The target is a Double Cache domain-containing protein from a Desulfobacteraceae bacterium.

Target sequence: MFVYNCNKEVMAAHINSKLVGMKLSEFIDKTGRYLSYDLCVEALKPKGGWAEYWWSKAGGTTPERKISYILKVQGQPYEVSAGIYNPSMTLKQLNDMLK

Starting nanobody, numbered sequentially along the chain: QVQLQESGGGLVQAGGSLRLSCAASGGNYRLFLAGWFRQAPGKEREFVAASFRSVGRTYYADSVRGRFTISRDNAKNTVYLEMNSLKPEDTAVYYCAAGVSGPDDDDDPGGYEFWGQGTQVTVSS

Structure prediction before any mutation:
């Protein structure tokens, strides 16, 4: 689980404390995806949304496919996201379920 | 208080074009993450397009991709939505939302997003 401030474009909270305060433009996955900007766009949607990217598990060095859901916290200046490593669920399936 | 103001809405025939504008009222406030949303009568508000100030990335809802373009004029602190090939299904109130800088803090936007009051777009068949 991690927290962005999308309007300030920063990581506001993360279990890996070295990431806290980093600019969202610094989070680029192995495919060149700006994963945090993708998530911040999903957070603009009324019911939030899902994004996919490649990321390493804690203690690992090999990126794996992660899917994360993000939602804006009502009345607060940040967004909360949580994800799981999953090779098969599509974003279309996940986002269609939010409708 | 800072408020976003949309302009450029109106009535247009199907196939026509409109350009919406969004800027903060009451000063030269920079717009950071900016987005356009729309709400048709009886429907939930839906995402249309978004643009980040710090990088040149733009995003679109599938229903408008290829027809709408979000752009910025940073010298005017204004965000635009250029709408082409308009369809009756595009009829809605269009809202702008954005993070805004403080008047005396040139690179540190506030953490909150602000919303405009909306501008009506009506596309006749």
């Amino acid at each position: 689980m991690f927290v962005y401030n999308c309007n300030k474009e920063v990581m506001a909270a993360h279990i890996n404390s070295k990431l806290v305060g980093m600019k969202l433009s610094e989070f680029i996955d192995k495919t060149g995806r700006y994963l945090s900007y993708d998530l911040c766009v999903e957070a603009l949607k009324p019911k939030g949304g899902w994004a996919e990217y490649w990321w390493s598990k804690a203690g690992g060095t090999t990126p794996e496919r992660k899917i994360s859901y993000i939602l804006k916290v009502q009345g607060q200046p940040y967004e909360v996201s949580a994800g799981i490593y999953n090779p098969s669920m599509t974003l279309k399936q996940l986002n269609d379920m939010l409708k | 208080q800072v408020q976003l103001q949309e302009s450029g809405g109106g009535l247009v025939q199907a196939g026509g074009s409109l350009r919406l504008s969004c800027a903060a009222s009451g000063g030269n406030y920079r717009l950071f993450l900016a987005g356009w949303f729309r709400q048709a009568p009886g429907k939930e508000r839906e995402f249309v397009a978004a643009s980040f100030r710090s990088v040149g990335r733009t995003y679109y809802a599938d229903s408008v991709r290829g027809r709408f373009t979000i752009s910025r004029d940073n010298a005017k602190n204004t965000v635009y939505l250029e709408m082409n090939s308009l369809k009756p299904e595009d009829t809605a109130v269009y809202y702008c939302a954005a993070g805004v800088s403080g008047p005396d803090d040139d690179d540190d936007p506030g953490g909150y997003e602000f919303w405009g009051q909306g501008t009506q777009v009506t596309v006749s068949s």

All structures and binding outcomes here are model predictions, and experiments might show something different.

Round 1. The binder's Y59, in CDR2, lies against target Y37, D38 and V41 and hydrogen-bonds to D38. Its Y112, in CDR3, rests on target Q76 and P77. Does Y59L+Y112W weaken or strengthen the grip?

Prediction: Weakens it greatly. The model cannot place the variant reliably. Leucine has no hydroxyl to offer D38, which may matter, but the two replacements cannot be separated. The starting nanobody remains the working design.

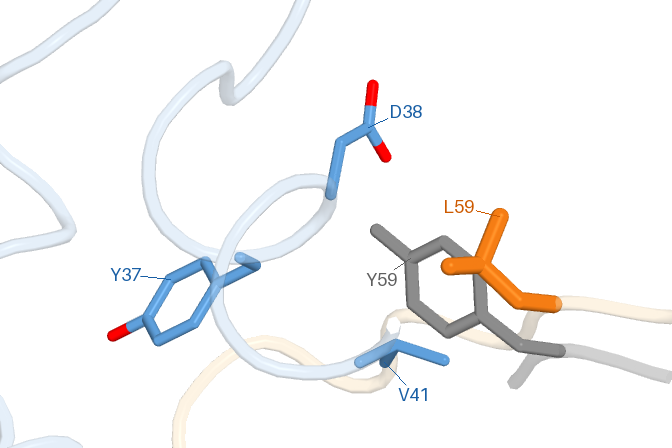
Y59L beside target Y37, D38 and V41, with the old side chain gray, the new one orange and target residues blue. Throughout, dashed lines are the polar contacts of just the one model drawn; the discussion ignores those that don't recur across predictions.

Round 2. In CDR3, G99 grazes target N7, and E113 grazes N7 and L44. Gain, loss or no change from G99S+E113H?

Prediction: Loss. H113 reaches target A43, L44 and K72, while S99 makes only glancing contact. The binder shifts and loses the hydrogen bond from its S54 to target Y37, so the new contacts may come at the expense of existing ones.

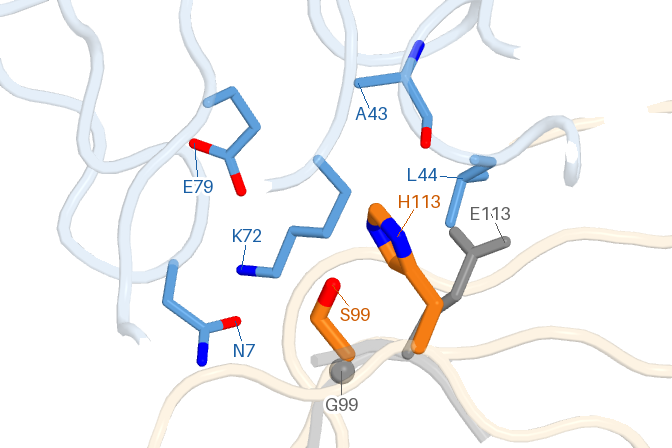
E113H and G99S near target N7, A43, L44, K72 and E79, with the old binder laid onto the new pose.

Round 3. R57, in CDR2, leans on target Y34 and Y37, and P109, in CDR3, on target N7 and K8. Is R57M+P109V bad news for binding?

Prediction: Yes, binding suffers. M57 keeps only Y34, and V109 has no lasting contact. Reduced coverage of both patches is a plausible cause.

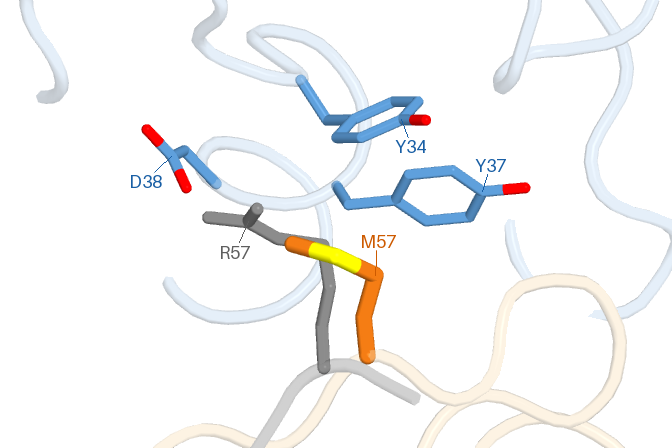
R57M with target Y34, Y37 and D38.

Round 4. A50, in CDR2, just brushes target V41 and L44, and P109 sits against target N7 and K8. Which word fits binding with A50T+P109Y: stronger or weaker?

Prediction: Weaker, by far. No trustworthy pose emerges. Both side chains grow, so crowding is possible, though there are no contacts to confirm it.

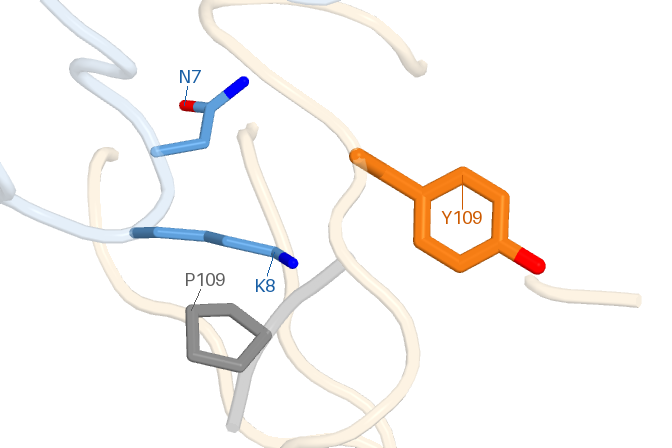
P109Y near target N7 and K8, with the variant laid onto the earlier design's pose.

Round 5. R57 and Y59 together cover target Y34, Y37, D38 and V41, and the backbone of G111, in CDR3, hydrogen-bonds to target N7. Does R57K+Y59N+G111K improve affinity?

Prediction: No, affinity drops steeply, and the binder's placement is uncertain. Losing both a ring and a flexible glycine could be responsible. The starting nanobody is still the working design.

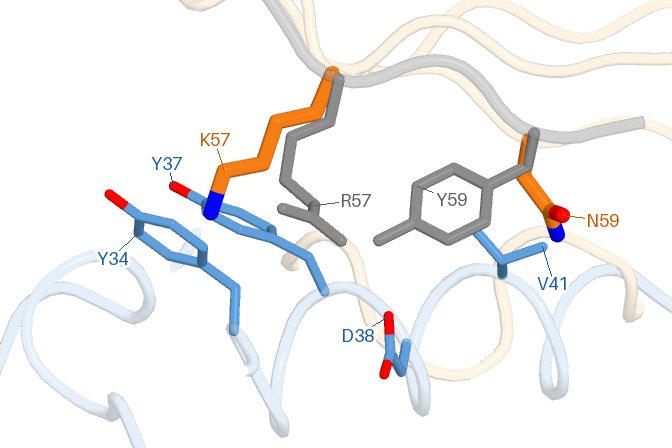
Y59N and R57K near target Y34, Y37, D38 and V41, with the variant laid onto the earlier design's pose.

Round 6. F32, in CDR1, only skims target N7 and E9, and G99 skims N7. Does F32I+G99I loosen or tighten the grip?

Prediction: Tightens it. I32 settles against N7 and E9, and I99 against target C6, N7 and L44. Branched nonpolar side chains probably fill loose space here, outweighing the loss of G111's hydrogen bond to N7. This becomes the working design.

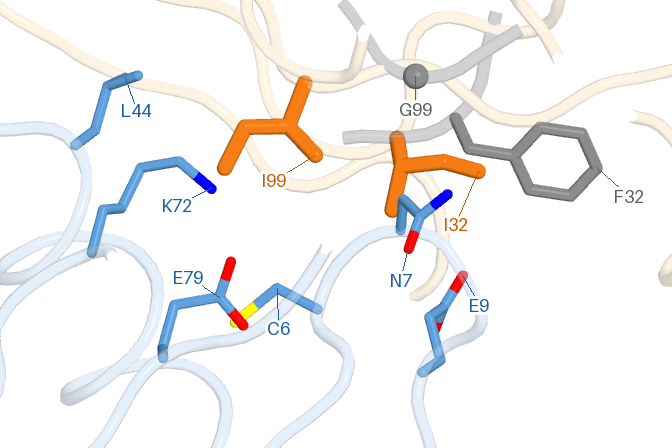
G99I and F32I among target C6, N7, E9, L44, K72 and E79.

Round 7. In CDR3, S101 hydrogen-bonds to the backbone of target N7, G102 has no regular partner, and E113 now touches target L44 and K72. Is S101K+G102N+E113L a gain, a loss or no change?

Prediction: Gain. The replaced positions do not explain it: K101 hardly meets N7, N102 stays free, and L113 keeps only K72. The benefit may be indirect, since the binder's F52, R57 and Y59 pick up contacts with target V41, Y37 and D38, respectively. All three replacements join the working design.

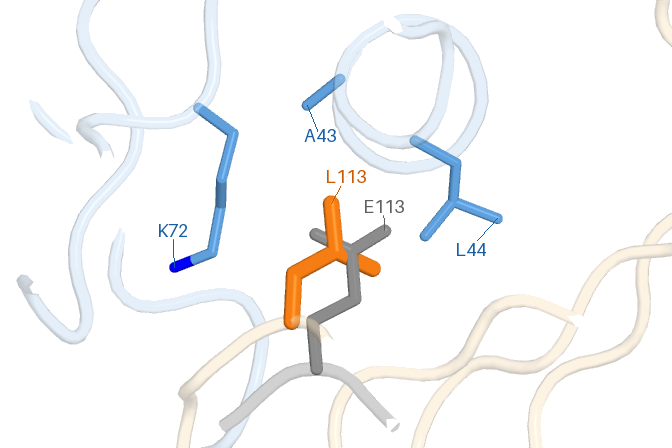
E113L with target A43, L44 and K72.

Round 8. In CDR2, F52 lies on target Y37, C40 and V41, and S54 hydrogen-bonds to target E9. Does F52W+S54R spell trouble for binding?

Prediction: No, good news: binding rises. W52 spans target C6, E9, Y37 and C40, while R54 forms a salt bridge with E9 and a hydrogen bond with Y37. A broader ring and a positive charge beside an acid both seem suitable, although neither is tested alone. The working design takes both.

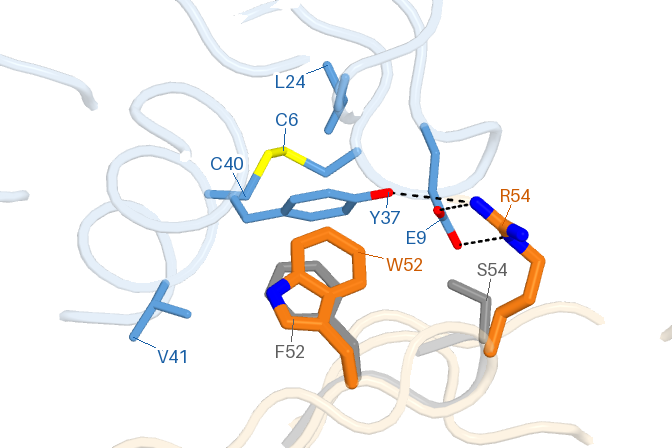
F52W and S54R among target C6, E9, L24, Y37, C40 and V41.

Round 9. Y59 touches target D38 and V41 and hydrogen-bonds to D38, while G110, in CDR3, brushes target N7 and P77. Stronger or weaker binding with Y59I+G110R?

Prediction: Much weaker. I59 still touches both residues but cannot make the hydrogen bond, and R110 finds no stable partner. The binder's R54 also loses its bond to target Y37, suggesting that the disturbance spreads through CDR2.

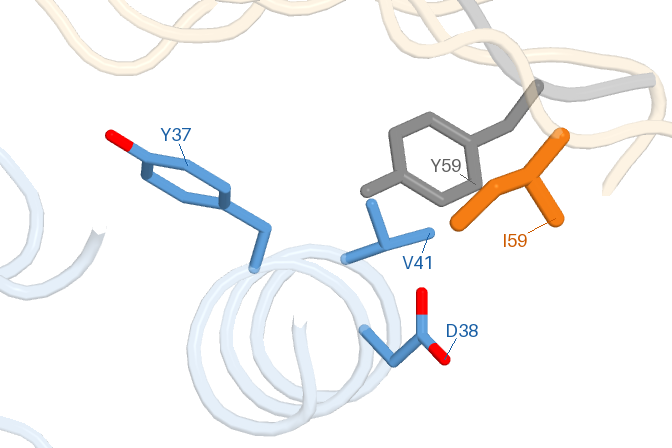
Y59I beside target Y37, D38 and V41.

Round 10. L33, in CDR1, nestles against target C40, V41 and L44, and I99 against target N7, L44 and K72. Is affinity improved by L33F+I99D?

Prediction: No, it falls sharply. The binder moves, F33 retains only L44, and D99 only N7. A rigid ring and a charged group probably fit this largely nonpolar patch less well than the aliphatic pair.

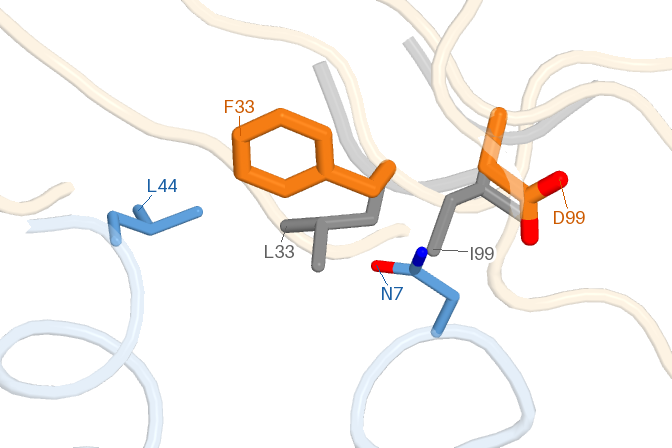
I99D and L33F near target N7 and L44, with the old binder laid onto the new pose.

Round 11. Y59 meets target D38 and V41, G111's backbone now hydrogen-bonds to target K72, and Y112 covers target G75, Q76 and P77. Does Y59W+G111A+Y112N weaken or strengthen the hold?

Prediction: Weakens it greatly. W59 and A111 preserve their hydrogen bonds, but N112 trades the ring's packing for a bond to G75's backbone. The binder's R57 also leaves target Y34 and Y37. These packing losses may explain why keeping the bonds is not enough.

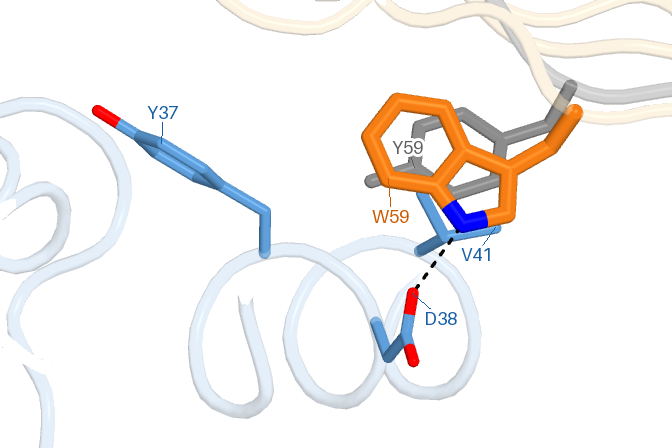
Y59W beside target Y37, D38 and V41.

Round 12. A50 now touches target V41, W52 spans target C6, E9, Y37 and C40, and V100, in CDR3, grazes target N7. Gain, loss or no change from A50Y+W52Y+V100W?

Prediction: A large loss. Y50 meets target L44 instead of V41, Y52 gives up C6, and W100 makes no consistent contact. Extra bulk at 50 may displace its neighbours: the binder's framework F37 loses target L44 and K45, and its R54 ends up near the like charge of target K23.

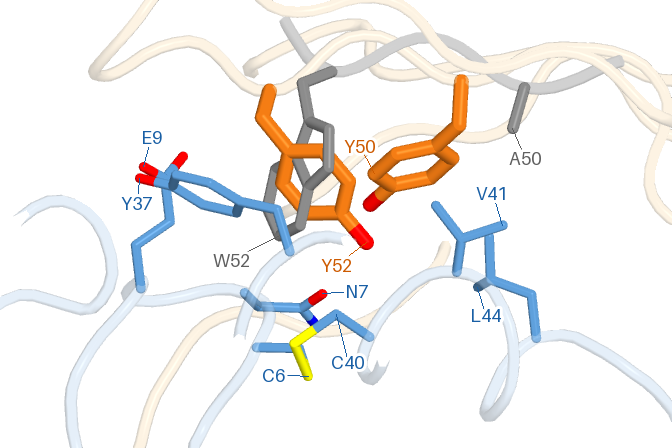
W52Y and A50Y among target C6, N7, E9, Y37, C40, V41 and L44.

Round 13. L33 contacts target C40, V41 and L44, and I99 contacts target N7, L44 and K72. Is L33R+I99W bad news for binding?

Prediction: Yes, binding suffers badly, and the model finds no convincing arrangement. Charge at 33 and bulk at 99 could each spoil the fit around L44.

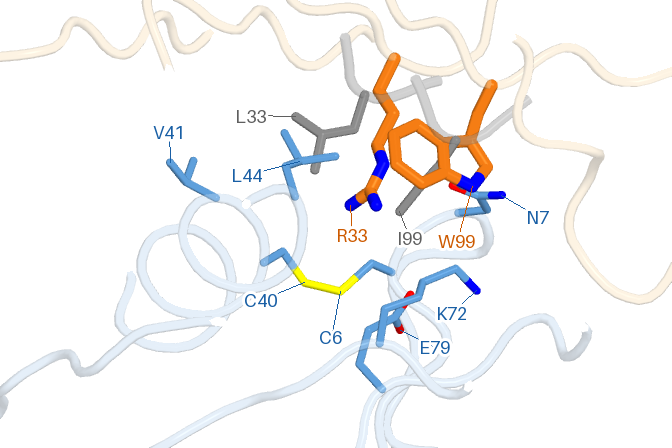
L33R and I99W among target C6, N7, C40, V41, L44, K72 and E79.

Round 14. R57 lies on target Y34 and Y37 and now forms a salt bridge with target D38, while G111 bonds through its backbone to target K72. Is the R57M+G111I variant a stronger or weaker binder?

Prediction: Weaker. M57 keeps both tyrosines but has no charge for D38, and I111 falls out of contact. The two missing polar links are a likely cause.

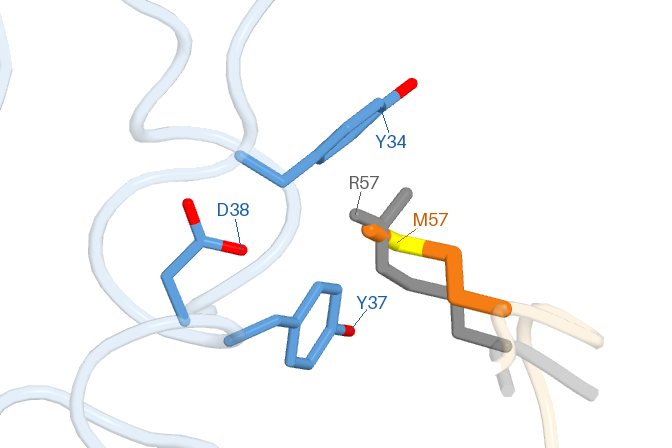
R57M with target Y34, Y37 and D38.

Round 15. A34, in CDR1, lightly touches target L44, and G111 hydrogen-bonds to target K72. Does A34G+G111R raise affinity?

Prediction: No, affinity drops steeply. G34 has no regular contact, and R111's backbone bonds to target N7 instead. The binder shifts, pulling its L33 off target C40 and V41. Glycine at 111 may permit a loop shape that other residues disfavor.

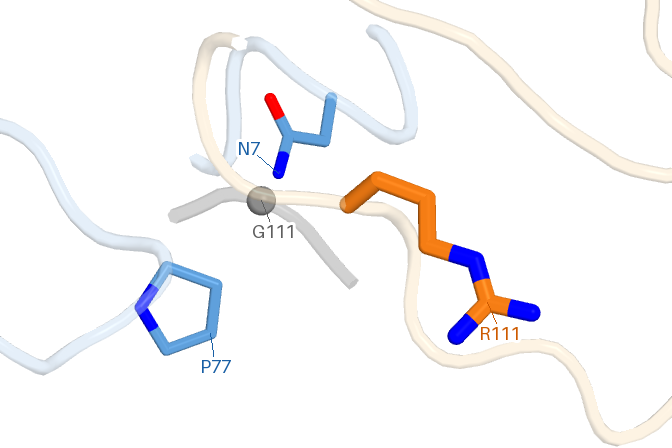
G111R with target N7 and P77.

Round 16. G111 and L113 both meet target K72, and Y112 covers target G75, Q76 and P77. Does G111M+Y112T+L113P loosen or tighten the grip?

Prediction: Loosens it greatly. M111 loses contact, T112 touches only K72, and P113 meets K72 and target L44. Giving up the backbone bond and the ring's coverage of the target loop probably costs more than proline adds.

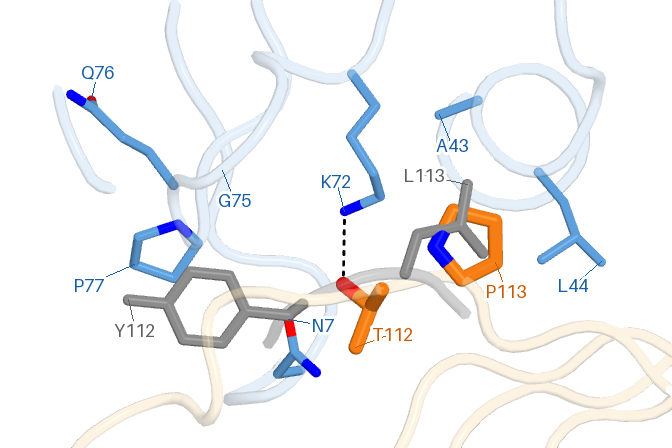
Y112T and L113P among target N7, A43, L44, K72, G75, Q76 and P77.

The best design overall comes from round 8 and carries F32I+F52W+S54R+G99I+S101K+G102N+E113L. It is predicted to bind far better than the starting nanobody, with a confidently modelled interface.

Final sequence: QVQLQESGGGLVQAGGSLRLSCAASGGNYRLILAGWFRQAPGKEREFVAASWRRVGRTYYADSVRGRFTISRDNAKNTVYLEMNSLKPEDTAVYYCAAIVKNPDDDDDPGGYLFWGQGTQVTVSS

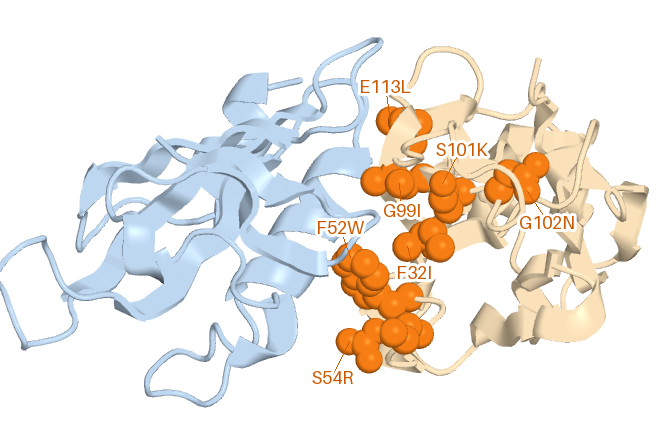
The whole final complex, with the target pale blue, the binder pale orange and side chains that differ from the start as orange spheres.

The predictions favor nonpolar coverage of the target helix around C40, V41 and L44. On the binder, that means medium aliphatic side chains at L33 and I99, a small A50, and the framework rings F37 and F47. Beside that patch, they favor I32 against target N7, a broad W52 reaching from target C6 to Y37, and positive charges at R54 and R57 facing target E9 and D38. Y59 supplies both a ring and a hydrogen bond to D38. In CDR3, the preferred arrangement keeps P109 by target N7, a flexible G111 bonded to target K72, and Y112 over target G75 to P77.

The models argue against charge or large rings at binder positions 33 and 99, extra bulk at 50, and replacing R57, Y59, P109, G111 or Y112. Because every round combines replacements, these preferences are inferences from groups of changes, and no single residue's contribution is isolated.